Scientist: The target is a pyridoxamine 5'-phosphate oxidase N-terminal domain-containing protein from Candidatus Schekmanbacteria: MARIAVARPSDRLKNALEKVGIKLKENLTPESVEKAISDFIVENNVLHLATSRNNIPRCTPLEYKHKGGLNLYVFSEGGAKIAFMRENPNVAVSIASPYEPKKNFFGARGLQIWGKAKIYARFKEKDEFKATVKELGIDETRFPPEINFKIIVIEPEKIKYRDTRNGYRGVTWFKD

The starting minibinder has 73 residues: GDDEIYDFMMAIKNADKDEAEKLIERMKEKFKDSELAEKVSAQAEVFEAMLGDIPVIIIYFTDDDGEVNEEKE

Predicted structure:
């Protein structure tokens, strides 16, 4: 059962924000916040993936795919990040839209995501790989048959969503 | 101008509470007699309200019947 935490502003802050053209959303629900987050994910195509192993972090920019819900999917041929996630599935992700703070000081839009990574390697997690490719609407016959592609499935557990100009300030989503 | 207002706003954002209060007052004083005074006053009020804000955290969740409920944390 998903839930959200909302930092309700004082009346003074609410009124001050309205004077600069920012009206915070009222009546937020887990469902409305999930939709807003999903819409933001659709508007973007690059995430920054944080992994760690033995207290050594990696931060990797990656193109992602999305098919409803909040899960993020990354296709990869491999690399150290795969081994990191198999040993330590705890990951963080950021997604941010560019903006011009001189013109729009409160214009930051983005997600901070904490969650778990699952790895479906084409030649090892065969059934999971095939099901995921099908769910994403991708024609697997386009993949060279000799390449062991990996799908990184990022499953969010907590998402902080910032989009103050559109009324989302102090909003956190939790899977449960 | 607008560049100076932005510089103040970034300095205020990055300051601790005591320094932010001083910077807010300096920004208001600098622009008090300019055509930008109302804009600066509105921006300053946002920062002043943020510095004094003690937010109440409200949890929203959907129960087994599909009803959305809340509780104060």
């Amino acid at each position: 059962m998903a839930r959200i935490a909302v930092a309700r502003p004082s009346d003074r802050l609410k009124n001050a924000l309205e004077k600069v053209g920012i009206k915070l959303k009222e009546n937020l629900t887990p469902e409305s916040v999930e939709k807003a987050i999903s819409d933001f994910i659709v508007e973007n195509n690059v995430l920054h993936l944080a992994t760690s192993r033995n207290n050594i972090p990696r931060c990797t920019p990656l193109e992602y795919k999305h098919k409803g819900g909040l899960n993020l999917y990354v296709f990869s041929e491999g690399g150290a990040k795969i081994a990191f996630m198999r040993e330590n599935p705890n990951v963080a992700v950021s997604i941010a839209s560019p903006y011009e703070p001189k013109k729009n000081f409160f214009g930051a839009r983005g997600l901070q995501i904490w969650g778990k990574a699952k790895i479906y390697a084409r030649f090892k997690e065969k059934d999971e790989f095939k099901a995921t490719v099908k769910e994403l609407g991708i024609d697997e016959t386009r993949f060279p048959p000799e390449i062991n592609f990996k799908i990184i499935v990022i499953e969010p557990e907590k998402i902080k969503y910032r989009d103050t100009r559109n009324g989302y300030r102090g909003v956190t989503w939790f899977k449960d | 101008g607008d560049d100076e207002i932005y510089d103040f706003m970034m300095a205020i954002k990055n300051a601790d509470k005591d320094e932010a209060e001083k910077l807010i007052e300096r920004m208001k004083e600098k622009f008090k007699d300019s055509e930008l005074a109302e804009k600066v006053s509105a921006q300053a009020e946002v920062f002043e309200a943020m510095l004094g804000d003690i937010p109440v955290i409200i949890i929203y969740f959907t129960d087994d019947d599909g009803e959305v409920n809340e509780e104060k944390e």

Where do they meet?

Colleague: The binder's first strand pairs with the target strand running from R3 to R8. Its third helix lies against target R12 through V20, and its first helix meets the target loop around F105. All structures and binding outcomes here are computed predictions, not measurements.

Scientist: Call the best design so far the template. What does E to P at position 45 of the binder do?

Colleague: E45, in the third helix, rests on target A16. This candidate ranks far worse, with no reliable placement on the target. Proline lacks the backbone hydrogen a helix needs, so it probably distorts this one.

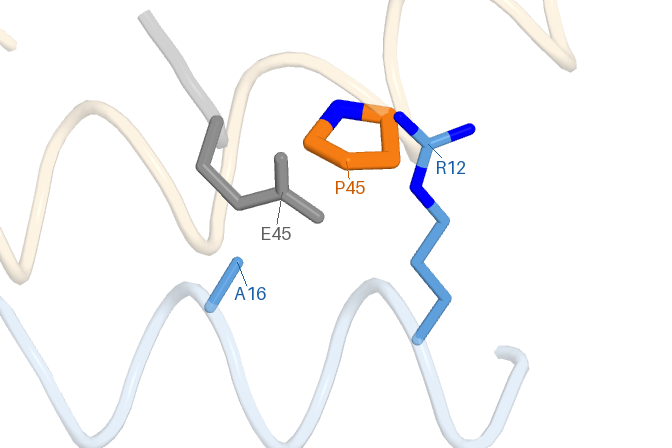
E to P at position 45 is overlaid on the earlier pose, with the old side chain gray, the new one orange, and target R12 and A16 blue. Each close-up shows one of several predicted models, with close polar atoms joined by dashes; the text counts only contacts that most of the models share.

Scientist: And I to V at position 58?

Colleague: I58 pairs its backbone with target V6 and leans on target R8. The ranking hardly moves, so the template stays. Valine makes the same contacts, suggesting that isoleucine's extra carbon adds little.

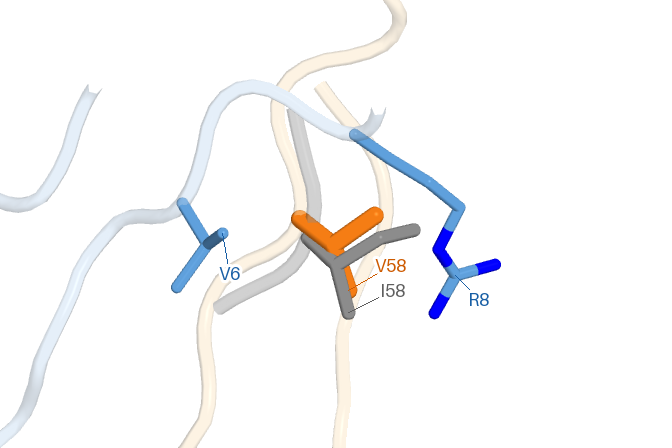
I to V at position 58 appears with target V6 and R8.

Scientist: What about Y to I at position 60?

Colleague: Y60 hydrogen-bonds to target I4 backbone to backbone and lies against target I4 and V6. The candidate ranks better and becomes the template. I60 keeps the I4 interactions but leaves V6, and binder T62 loses its hydrogen bond to target E31. Those losses don't explain the gain; perhaps a smaller, beta-branched residue suits the strand.

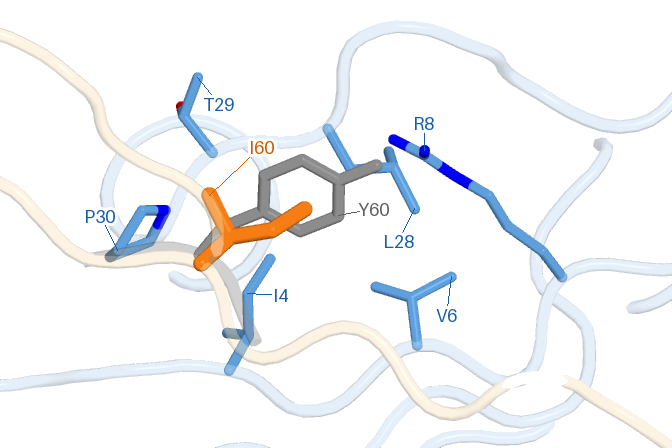
Y to I at position 60 is shown among target I4, V6, R8 and L28 to P30.

Scientist: Suppose M to W at position 10 comes with T to R at position 62?

Colleague: M10 sits against target F105, while T62 only grazes target M1, A2 and P30. The pair ranks far worse, and no dependable complex emerges. Either larger side chain might crowd its surroundings, but their effects can't be separated.

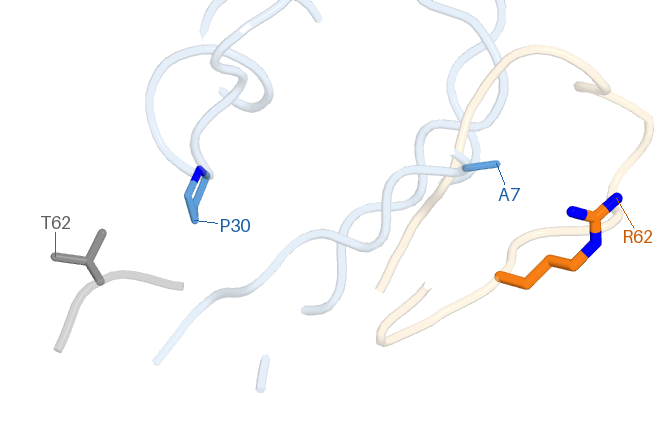
T to R at position 62 is overlaid on the earlier pose with target A7 and P30.

Scientist: How does I to W at position 60 fare?

Colleague: I60 meets target I4 through backbone pairing and packing. With tryptophan, the design ranks far worse. Those contacts survive, but binder E70 loses a salt bridge to target R8. Since isoleucine beats both tyrosine and tryptophan, bulk here may disturb the neighbouring structure.

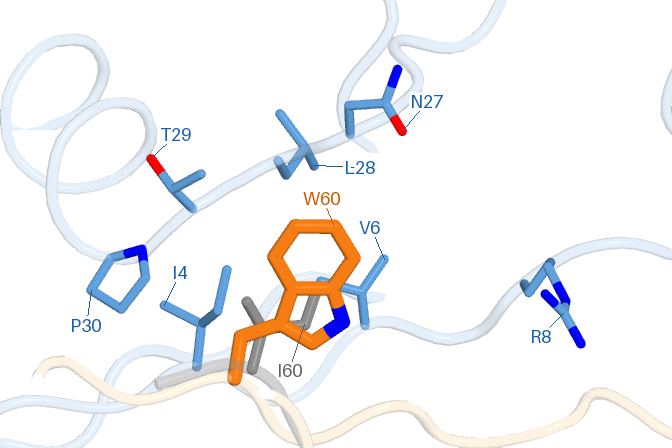
I to W at position 60 is drawn with target I4, V6, R8 and N27 to P30.

Scientist: Take D to P at position 3, E to D at position 45 and E to R at position 48.

Colleague: Binder D3 forms a salt bridge with target K102. E45 and E48 both pair with target R12, and E45 also touches target A16. This candidate ranks far worse and cannot be placed with confidence. Arginine may repel R12, though the proline or shorter acid could also be responsible.

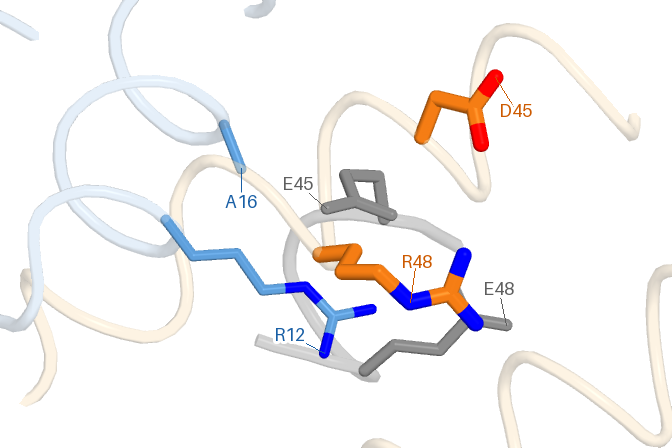
E to D at position 45 and E to R at position 48 are overlaid on the earlier pose beside target R12 and A16.

Scientist: What of M to H at position 10, I to K at position 57 and F to M at position 61?

Colleague: The original residues contact target F105, A7 and R3, respectively. The result ranks worse. M61 still lies against R3, but H10 only brushes F105, and K57 gives up A7 for a faint touch on target V6. Lost hydrophobic packing is a plausible cause.

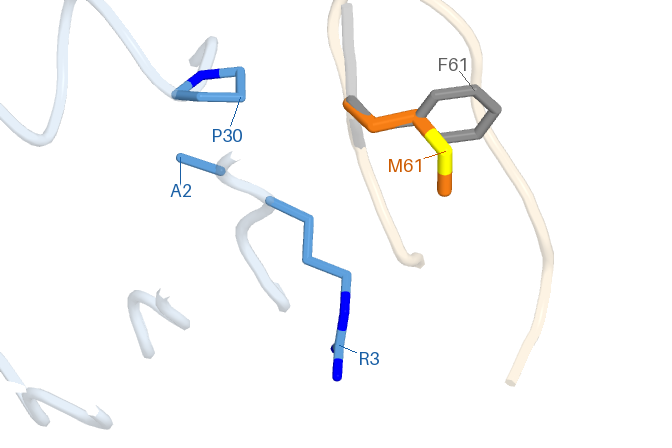
F to M at position 61 appears with target A2, R3 and P30.

Scientist: And A to K at position 42, I to V at position 58 and E to V at position 71?

Colleague: A42 skims target V20, I58 engages target V6 and R8, and E71 has no lasting target contact. Together the substitutions rank better, giving a new template. K42 reaches target K19, V58 keeps the strand contacts, and V71 stays uninvolved. Binder E45 now leans on target K19 and binder D53 on target L13, while binder E48 loses its bridge to target R12. Valine at 58 made little difference alone, so the other substitutions may matter more.

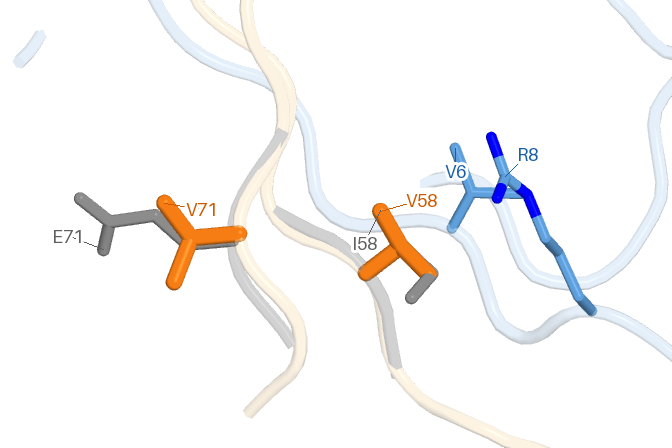
I to V at position 58 and E to V at position 71 are shown with target V6 and R8.

Scientist: What happens with D to G at position 7?

Colleague: D7, in the first helix, makes no persistent contact with the target. The candidate ranks far worse, and its placement is uncertain. Flexible glycine probably destabilizes the helix that faces target F105.

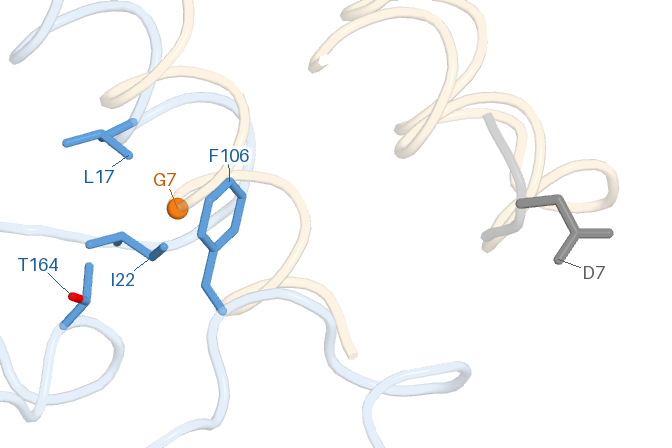
D to G at position 7 is overlaid on the earlier pose with target L17, I22, F106 and T164.

Scientist: Consider Q to D at position 43, E to D at position 45 and I to H at position 57.

Colleague: Q43 lightly touches target V20 and F106. E45 lies against target A16 and K19, forming a salt bridge with the lysine, and I57 covers target A7. This set ranks far worse, without a trustworthy binding arrangement. Aspartate is a poor helix former and histidine is more polar than isoleucine, so both helix and strand may suffer.

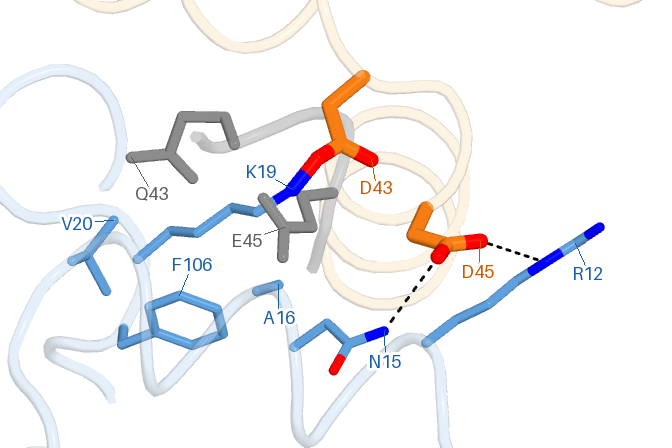
E to D at position 45 and Q to D at position 43 appear with target R12, A16, K19, V20 and F106.

Scientist: How about G to A at position 52 with F to Y at position 61?

Colleague: G52 has no stable target partner, and F61 rests on target R3. This candidate ranks better and takes over as the template. A52 just reaches target R12, and Y61 stays on R3. The contacts change little; alanine may steady the helix end, or tyrosine may suit the polar surroundings.

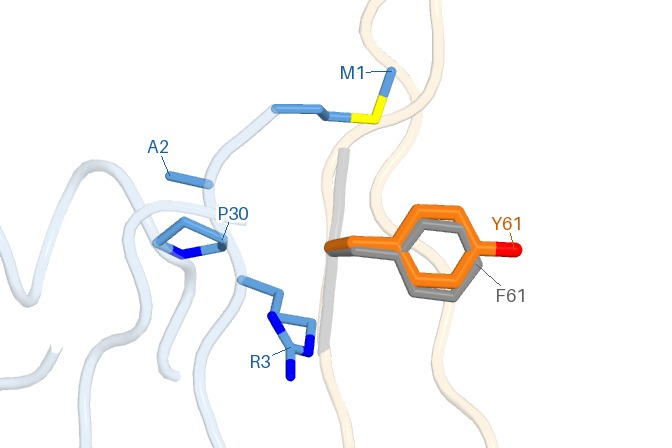
F to Y at position 61 is drawn beside target M1, A2, R3 and P30.

Scientist: What comes of K to E at position 13, E to R at position 48 and A to M at position 49?

Colleague: Binder K13 lies along target F105, E48 grazes target R12, and A49 nestles against target R12 and L13. The combination ranks far worse, leaving no convincing complex. Methionine might overfill alanine's space, but either charge reversal could contribute.

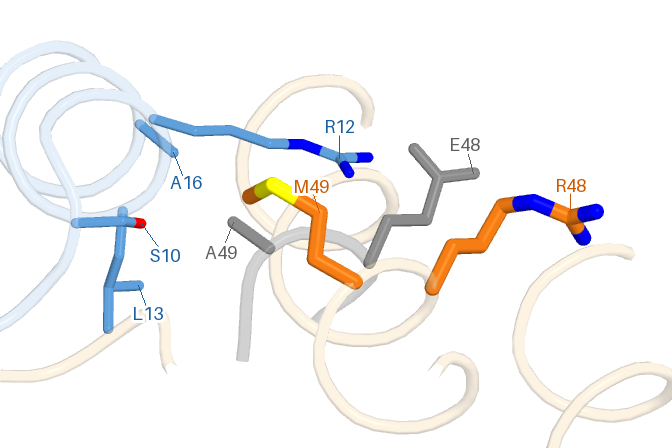
A to M at position 49 and E to R at position 48 are overlaid on the earlier pose with target S10, R12, L13 and A16.

Scientist: And K to L at position 42 with V to L at position 58?

Colleague: K42 touches target K19, while V58 meets target V6 and R8. The candidate ranks about level with the template, which is retained. The leucines preserve those contacts, and binder I60 picks up target V6. Position 42 therefore seems not to need a charge.

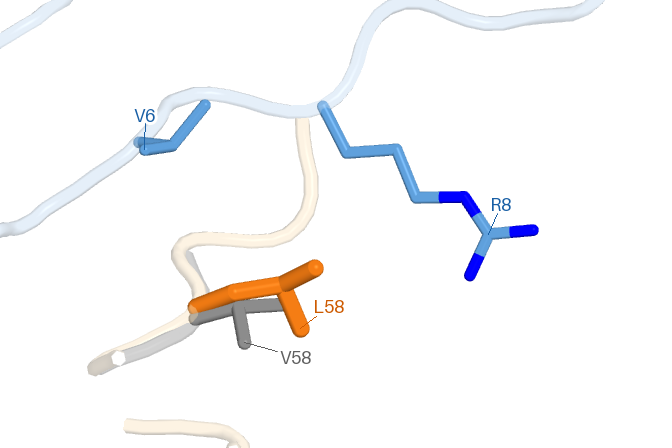
V to L at position 58 is shown with target V6 and R8.

Scientist: What about V to I at position 58 with E to R at position 70?

Colleague: V58 has those same partners, and E70 forms a salt bridge with target R8. The ranking is essentially unchanged, so the template stands. I58 keeps the strand contacts, while R70 merely brushes target N27, L28 and T29. Binder K72 comes near the like-charged R8, and binder I59 leaves target R3. The bridge appears dispensable, so its loss alone probably doesn't explain the tryptophan result at position 60.

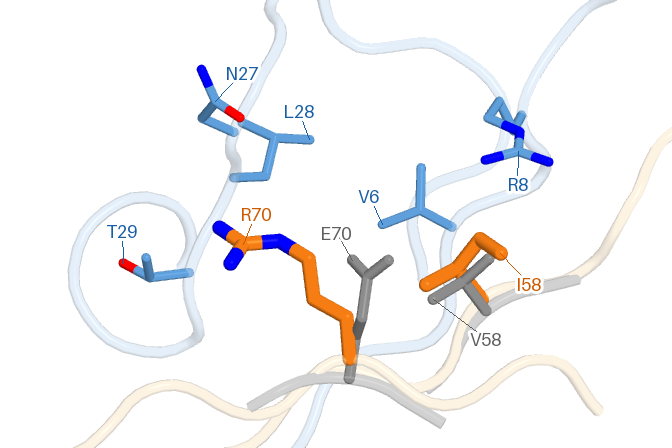
V to I at position 58 and E to R at position 70 appear with target V6, R8 and N27 to T29.

Scientist: Take M to Q at position 9, E to Q at position 45 and F to L at position 47.

Colleague: M9 and F47 both press on target F105, and E45 contacts target A16 and pairs with the charge of target K19. This candidate ranks far worse, with no clear position on the target. Weaker packing around F105, the missing charge, or both could account for it.

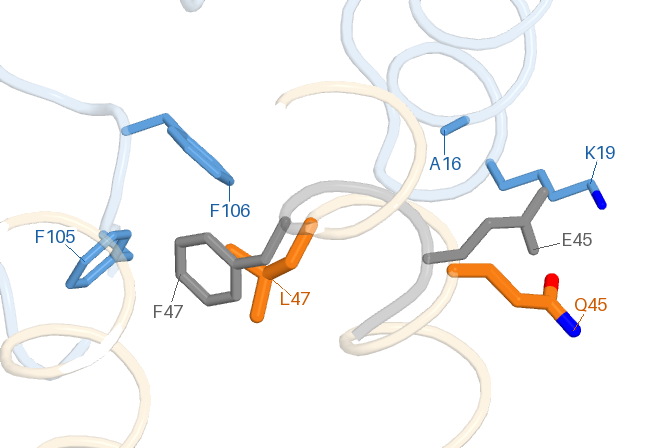
E to Q at position 45 and F to L at position 47 are overlaid on the earlier pose with target A16, K19, F105 and F106.

Scientist: Which design is best overall?

Colleague: The template carrying K42, A52, V58, I60, Y61 and V71 ranks far better than the start and has a confidently predicted interface. Its sequence is: GDDEIYDFMMAIKNADKDEAEKLIERMKEKFKDSELAEKVSKQAEVFEAMLADIPVIVIIYTDDDGEVNEVKE

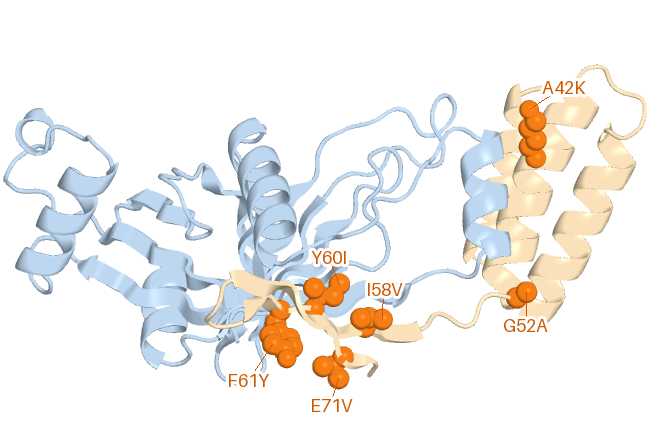
The whole final complex shows the target in pale blue and the binder in pale orange, with side chains that differ from the start as orange spheres.

Scientist: So what does this target want from a binder?

Colleague: The predictions favor a strand whose positions 56, 58 and 60 pair with the backbone of target R8, V6 and I4. Position 58 accepts valine, isoleucine or leucine, while 60 prefers isoleucine to large aromatics. The best design also has isoleucine at 57 over target A7 and an aromatic at 61 against target R3.

On the helices, they favor keeping binder Y6, M9, M10, K13 and F47 around target F105, and nonpolar V46, A49 and M50 against the target helix. Binder E45 complements target K19, and binder D53 hydrogen-bonds to target S10. Many of these preferences rest on contacts or grouped substitutions, so they are tentative.

The clearest things to avoid are proline at 45, glycine at 7 and tryptophan at 60. Aspartate at 45 and arginine at 48 are also suspect, though they appear only in combinations. Even a helix position with no steady target contact can matter to predicted binding.